The target is a Tox-PL-2 domain-containing protein from Cyanophyceae.

Target sequence: MGLVGANIISISIKHIRQIQTIIDDFENFQCVETAQAIQEYLVSQEIKGKRIKIYTGSSMGWDANIYDDLLGYAISVNGRHEGVSIIVNGMEVIYDNLHPNGLPRNQWLDNLKFDGKLYLGKQFQITEQYF

Starting minibinder: VTERERLEVQLEFLKKVLEAAKEKEEYMGVSSQGELKEFIRENSEYFSPYDELGAQIVALVFSIPHLKTKHQVKKAIRLAERFIKKVKKKLQ

This is the structural model for those sequences.
């Protein structure tokens, strides 16, 4: 009997492609609608995941704008953003309306900026809801 | 500035934003971005950061020079069209 390795459950490529198709139907400023559509699909397929939500601490003013460094422009103007987290090949990957290919969690968080983070050492407030 | 006055200015501006996004789709390197940014600056009372739609319209305009693929430009066009629909509904 060989070594019992880690229980690696890999999501099928068909589900990754469907997530990308779902994201294609949404534009900037539709993070909630996108996350909801992805969650509904995953639940229908009995695939576990998380809603991950971030908040700068302010819905107005300087900290209300969230910028995406990879895209080079603002992706939120109300201090809030969200995506869906699933495990892909043993790694937590976040999907949102901006990145149909997903980003590893640490890269997703690092890519998003607001003025309080850049100049005052603030961090996003993070809430997660399992589904 | 009344709510109706603001929405009417935003609607006429959004039509110009939509045309700029379509121009970017056609040429991928040509944009009327300078004129759009100047209008925002000269008409800042209609684009307050405390008006979420106004802030979103400004963000769309500033995104246009950073759109690098036809897919991204197509999404910007759809967003401008969605904003136009939203403003028209509010004006009813």

All the structures and binding outcomes here are computer predictions, not measurements.

The first variant swaps the binder's Ala59 to Lys, in helix 3, where the alanine sits against the target's Phe29. With that swap in, the binder is predicted to bind far less readily. The model cannot place it on the target with confidence, so there are no new contacts to read. Most likely a long, charged side chain doesn't fit where a methyl group meets an aromatic ring. The starting design remains the incumbent.

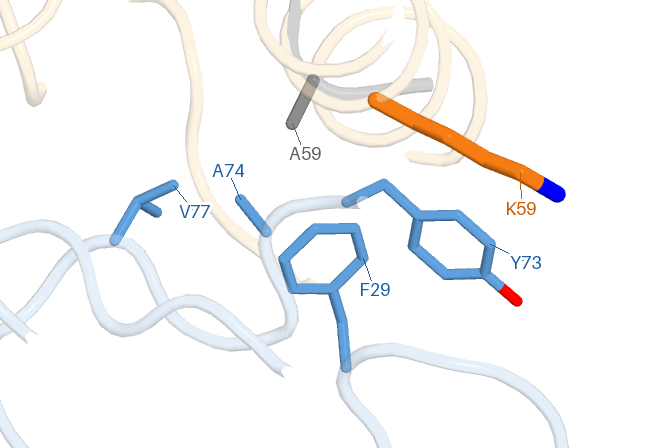
Ala59 to Lys near target Phe29, Tyr73, Ala74 and Val77, with the old side chain gray, the new one orange and the target's residues blue. The close-ups each come from a single predicted structure, whose polar contacts are dashed; the discussion ignores those that don't recur across predictions.

Next is Arg78 to Asn, in helix 4. The arginine forms a salt bridge with the target's Glu27 and hydrogen bonds to the backbone of its Asp24. If this swap goes ahead, the incumbent is expected to be the better binder by a wide margin. Asn still touches Glu27, but both polar interactions are gone, as is the contact between binder Leu79 and Glu27. This acidic patch seems to need the arginine's reach and positive charge.

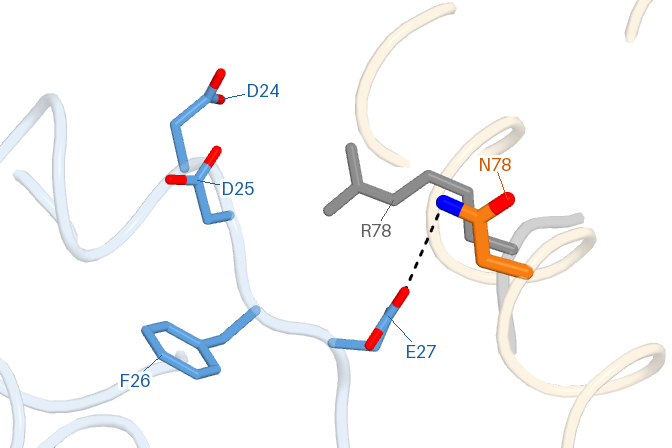
Arg78 to Asn beside target Asp24, Asp25, Phe26 and Glu27.

Back in helix 3, try Ala55 to Gly. The alanine rests against the target's Val77. With glycine, predicted binding comes out far weaker than for the incumbent, and no reliable complex emerges. Removing the methyl group takes away a hydrophobic contact and tends to loosen a helix, and either could be responsible.

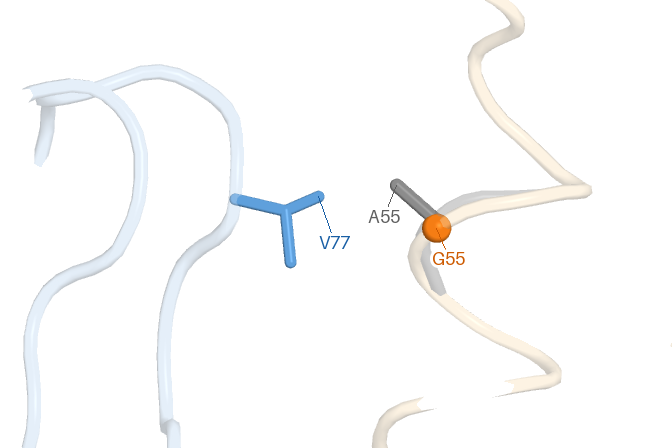
Ala55 to Gly near target Val77, overlaid on the incumbent's pose.

Now combine Gln56 to Met, Ala59 to Ser and Arg78 to Leu. Gln56 touches the target's Phe29 and Val77, Ala59 touches Phe29, and Arg78 holds Glu27 and the Asp24 backbone. Against the incumbent, the prediction is much weaker, with no trustworthy binding arrangement. Losing the arginine might be enough, given the Asn result, but the three swaps can't be separated.

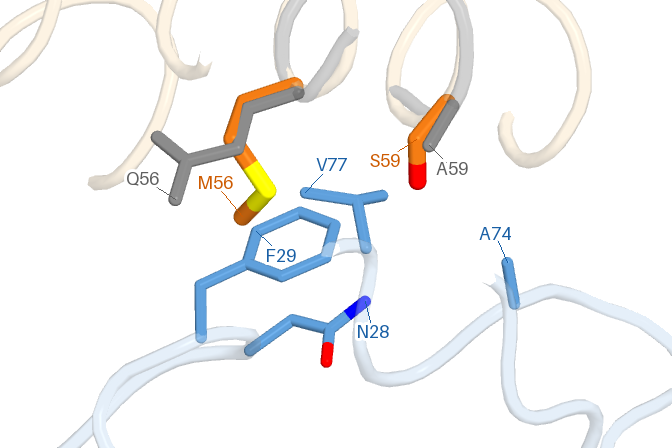
Gln56 to Met and Ala59 to Ser near target Asn28, Phe29, Ala74 and Val77, overlaid on the incumbent's pose.

Ser63 to Tyr changes a small helix 3 residue that lies against the target's Tyr73. The predicted outcome is a large loss of affinity. The new ring actually reaches further, touching target Asn28 and Phe29 as well as Tyr73, and binder Glu52 gains a hydrogen bond to target Asn78. Binder His66, however, loses contact with target Gly72. My guess is that the bulk shifts how the helix sits, costing more than the extra contacts bring.

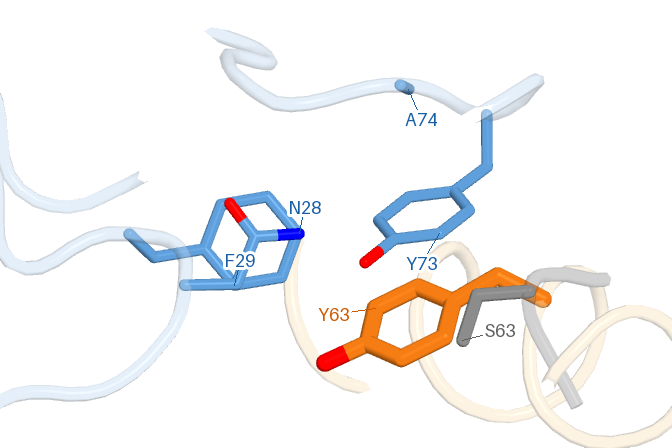
Ser63 to Tyr among target Asn28, Phe29, Tyr73 and Ala74.

Lys37 to Glu reverses a charge in helix 2, at a position with no steady target contact. The binder is now predicted to bind more readily. The glutamate makes no steady contact either, so the interface offers no explanation. This variant becomes the incumbent, and Glu37 is carried forward.

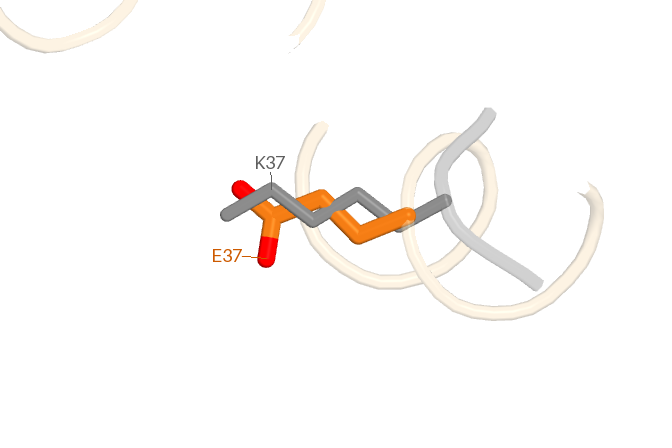
Lys37 to Glu, with no target residue close enough to draw.

Take Pro49 to Leu, Ser63 to Gly and Arg82 to Gln together. Pro49, in a binder loop, lies against the target's Gly61 and Trp62 and shares a backbone hydrogen bond with Gly61. Ser63 meets Tyr73, while Arg82 in helix 4 salt bridges to Glu27 and hydrogen bonds to Gln30. If these go in, the incumbent is expected to stay the better binder. Leu49 keeps the packing without the backbone bond, Gly63 only grazes Tyr73, and Gln82 keeps a bond to Gln30 without the salt bridge. Any of those losses could contribute.

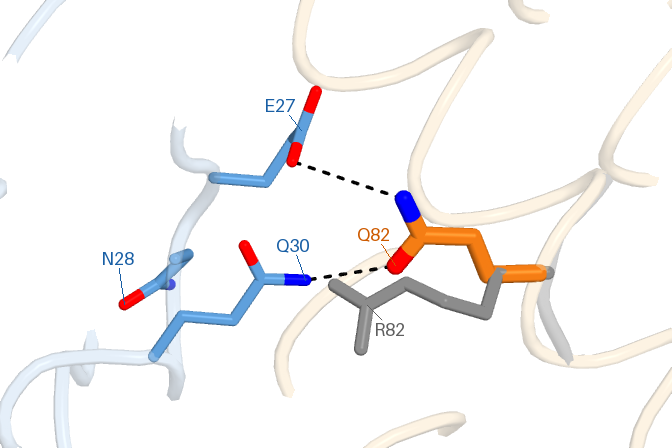
Arg82 to Gln beside target Glu27, Asn28 and Gln30.

The next variant carries Glu25 to Tyr, Gly34 to Glu, Glu42 to Lys and His66 to Asn. The first three, in helices 1 and 2, have no steady target contact, while His66 in helix 3 leans on the target's Gly72 and Tyr73. With all four, modelled binding comes out stronger than for the incumbent. Asn66 gives up Tyr73 but adds a hydrogen bond to the Gly72 backbone, and binder Arg82 stops packing against target Gln30. A short amide suits an accessible backbone, so that bond is a plausible reason, though the other swaps could help indirectly while still making no steady contact. All four go into the new incumbent.

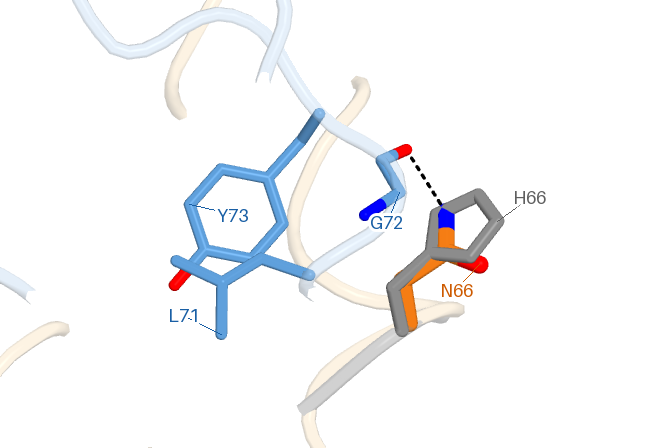
His66 to Asn beside target Leu71, Gly72 and Tyr73.

Then come Tyr25 to Glu, Glu34 to Gly, Glu37 to Lys and Asn66 to His, which leave only Lys42 different from the start. Of these, just Asn66 steadily engages the target, at Gly72. Against the incumbent, this is predicted to be weaker. His66 returns to Gly72 and Tyr73 without the hydrogen bond, and binder Arg78 loses a bond to the target's Asp25 backbone. That fits a useful role for Asn66 without isolating it, and suggests Lys42 alone can't account for the gains.

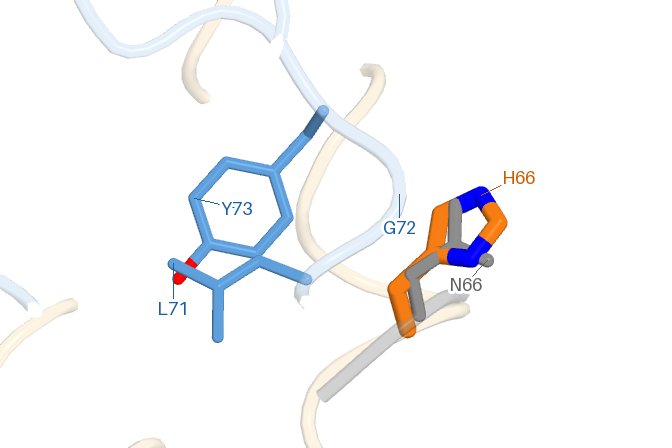
Asn66 to His beside target Leu71, Gly72 and Tyr73.

Another combination is Pro49 to Met, Ala55 to Met and Lys75 to Leu. Pro49 meets the target's Gly61 and Trp62, and Ala55 meets Val77. Lys75, in helix 4, lies along target Asp24 and hydrogen bonds to the backbone of Ile23 and Phe26. The predicted outcome is a steep loss of affinity, and the model finds no convincing complex. Leucine cannot make the lysine's hydrogen bonds, and Met55 may be crowded, but the blame can't be assigned.

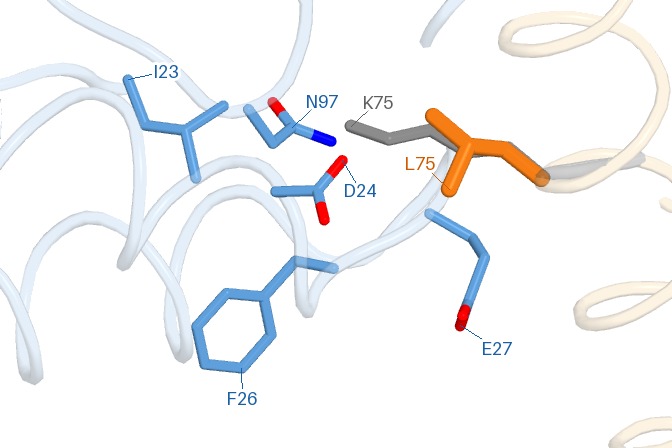
Lys75 to Leu near target Ile23, Asp24, Phe26, Glu27 and Asn97, overlaid on the incumbent's pose.

Lys75 to Gln changes that same lysine alone, with its hold on the target's Ile23, Asp24 and Phe26. The binder is now predicted to bind less readily. Glutamine keeps the bond to the Phe26 backbone but loses Ile23 and Asp24. Lysine's charged tip can donate hydrogen bonds to several carbonyls at once, which a shorter, neutral amide probably can't match here.

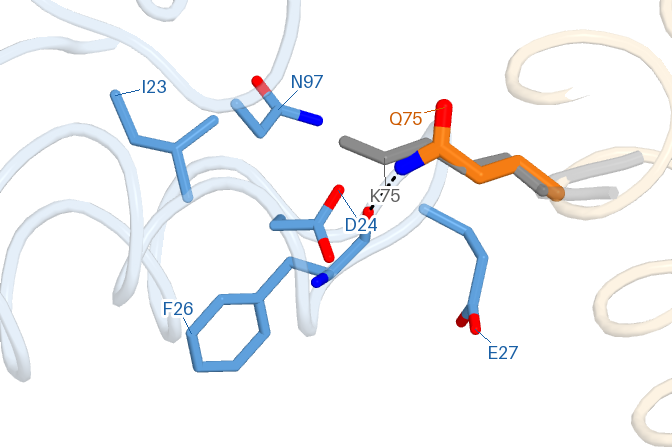
Lys75 to Gln near target Ile23, Asp24, Phe26, Glu27 and Asn97.

Gln72 to Glu alters a binder helix 4 residue that only brushes the target's Leu71. If it goes ahead, the incumbent is expected to be roughly matched. Glutamate brushes Leu71 just as lightly, although binder Arg78 loses its bond to the target's Asp25 backbone. The position seems too peripheral for this charge to matter, and the incumbent stays.

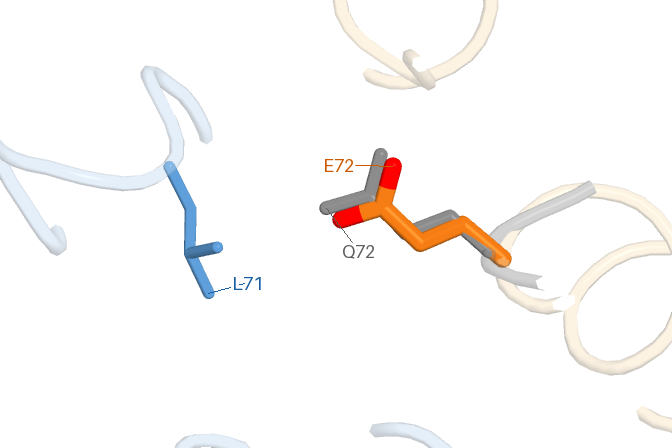
Gln72 to Glu near target Leu71.

Further along helix 4 is Lys90 to Met, where the lysine has no steady target contact. With methionine, predicted binding comes out about equal to the incumbent's. The new side chain also stays clear of the target, which probably explains the indifference, and the swap isn't kept.

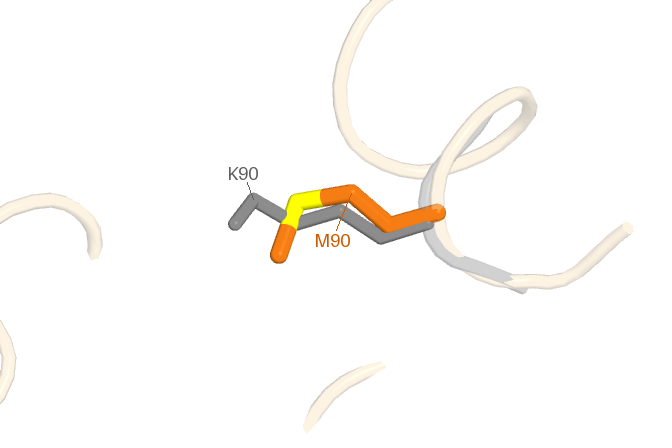
Lys90 to Met, with no target residue close enough to draw.

Now consider Glu52 to Gln, Ser63 to Phe, Asn66 to Trp and Lys75 to Arg. Glu52 in helix 3 skims the target's Val77 and Asn78, Ser63 meets Tyr73, Asn66 bonds to Gly72, and Lys75 bonds to Ile23 and Phe26. Against the incumbent, the prediction is far weaker, and the binder's placement is uncertain. Phe63 repeats the bulk of the earlier tyrosine, and Trp66 may add crowding. This doesn't tell us whether Arg75 alone would be tolerated.

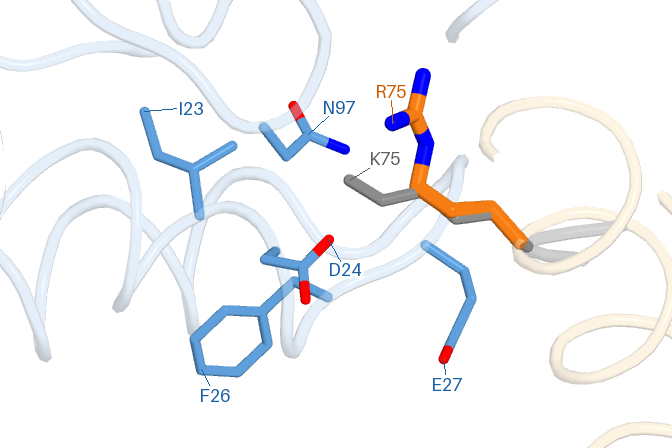
Lys75 to Arg near target Ile23, Asp24, Phe26, Glu27 and Asn97, overlaid on the incumbent's pose.

Arg82 to Tyr replaces a binder residue that salt bridges to the target's Glu27. The predicted outcome is a loss of affinity. The tyrosine makes only glancing contact with target Gln30. Binder Lys75 picks up Glu27, but Pro49 loses target Gly61 and Trp62, and Tyr50 loses Gly61. As with glutamine here, the missing positive charge is a likely factor, and the binder may shift without it.

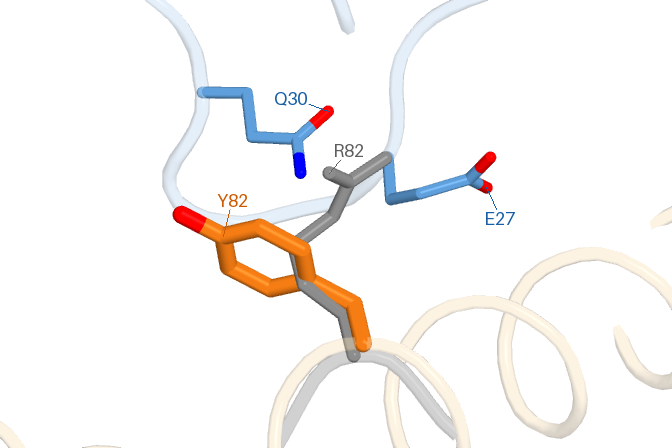
Arg82 to Tyr near target Glu27 and Gln30.

In the binder's loop, Tyr50 to Arg replaces a ring that covers the target's Met60 and Gly61. The binder is now predicted to bind much less readily. Arginine hardly reaches Met60, neighboring Pro49 loses Gly61 and Trp62, and Arg78 loses its bond to the Asp25 backbone. A flat ring suits a methionine and glycine surface, and it probably steadies the whole loop against the target.

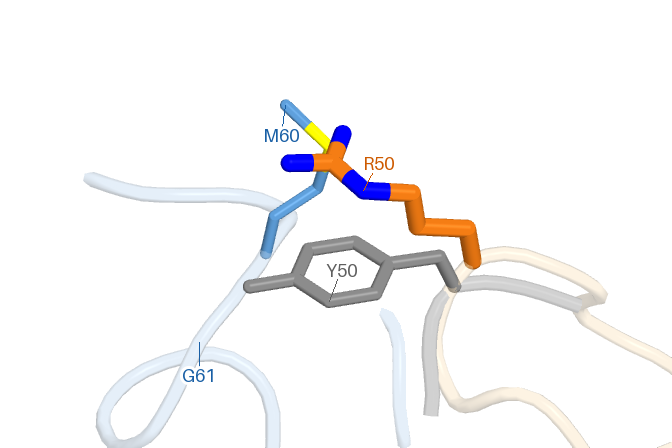
Tyr50 to Arg beside target Met60 and Gly61.

Within helix 4, combine His71 to Tyr, Glu81 to Lys and Phe83 to Ile. His71 hydrogen bonds to the target's Asp24, Glu81 has no steady contact, and Phe83 touches target Phe29. If these go ahead, the incumbent is predicted to be outperformed. Tyr71 keeps a hydrogen bond to Asp24 and also rests against it, while neither Lys81 nor Ile83 steadily touches the target. Binder Arg82 regains contact with target Gln30, and Gln56 loses Val77. The tyrosine's fit could help, as could extra positive charge on a helix facing acidic residues, but neither is isolated. All three swaps are carried forward.

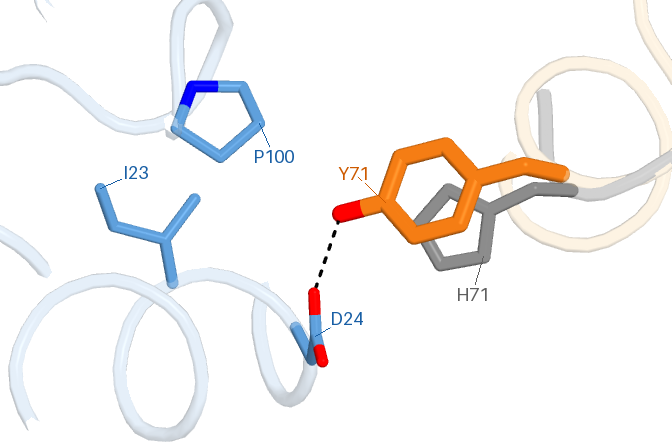
His71 to Tyr near target Ile23, Asp24 and Pro100.

From there, try Pro49 to Val, Tyr50 to Lys, Ser63 to Arg and Tyr71 to Phe. Pro49 and Tyr50 cover the target's Met60 to Trp62 stretch, Ser63 meets Tyr73, and Tyr71 bonds to Asp24. With these swaps, predicted binding comes out far weaker than for the incumbent, and the model settles on no dependable complex. Lys50 and the large Arg63 echo earlier losses, and Phe71 lacks the hydroxyl needed to bond to Asp24, so there are several suspects.

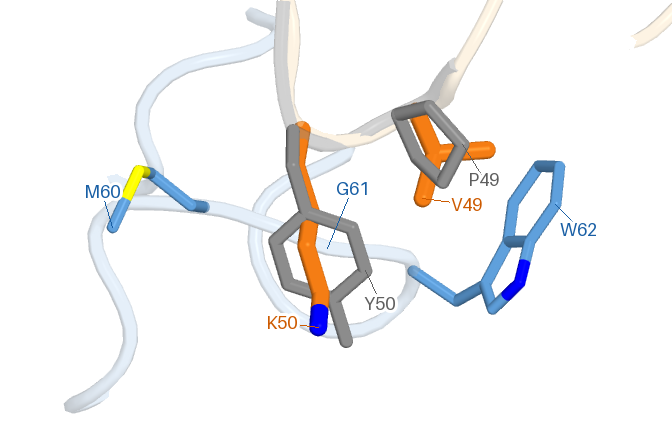
Pro49 to Val and Tyr50 to Lys near target Met60, Gly61 and Trp62, overlaid on the incumbent's pose.

The best design overall therefore carries Tyr25, Glu34, Glu37, Lys42, Asn66, Tyr71, Lys81 and Ile83. It is predicted to bind far better than the start, with a confidently modelled interface.

Final sequence: VTERERLEVQLEFLKKVLEAAKEKYEYMGVSSQEELEEFIRKNSEYFSPYDELGAQIVALVFSIPNLKTKYQVKKAIRLAKRIIKKVKKKLQ

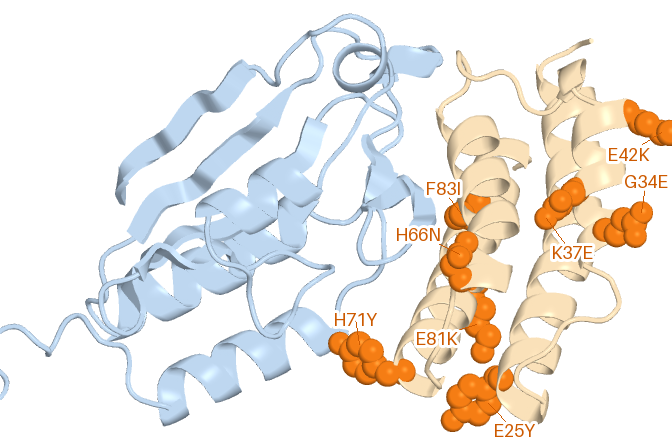
The whole final complex, with the target pale blue, the binder pale orange and side chains that differ from the start as orange spheres.

So what does this target want? Along its acidic stretch from Asp24 to Glu27, the predictions favor long, positive binder side chains: Lys75 for the Ile23 and Phe26 backbone, and Arg78 and Arg82 for Glu27. Against the target's Val77, Phe29 and Tyr73, they favor small residues, namely Ala55, Ala59 and Ser63, with binder Gln56, Leu67 and Leu79 adding packing nearby. Over target Met60 to Trp62, they favor the aromatic Tyr50, with Pro49 beside it. Binder Asn66 and Tyr71 supply hydrogen bonds to target Gly72 and Asp24, though both arrive with other swaps and their own contributions are unproven.

The predictions argue against neutralizing the binder's positions 75, 78 or 82, putting bulk at 59 or 63, trimming Ala55 to glycine, or trading Tyr50 for a basic residue. They tolerate the swaps tried at 72 and 90, and Glu37 shows that a position with no steady target contact can still improve predicted binding.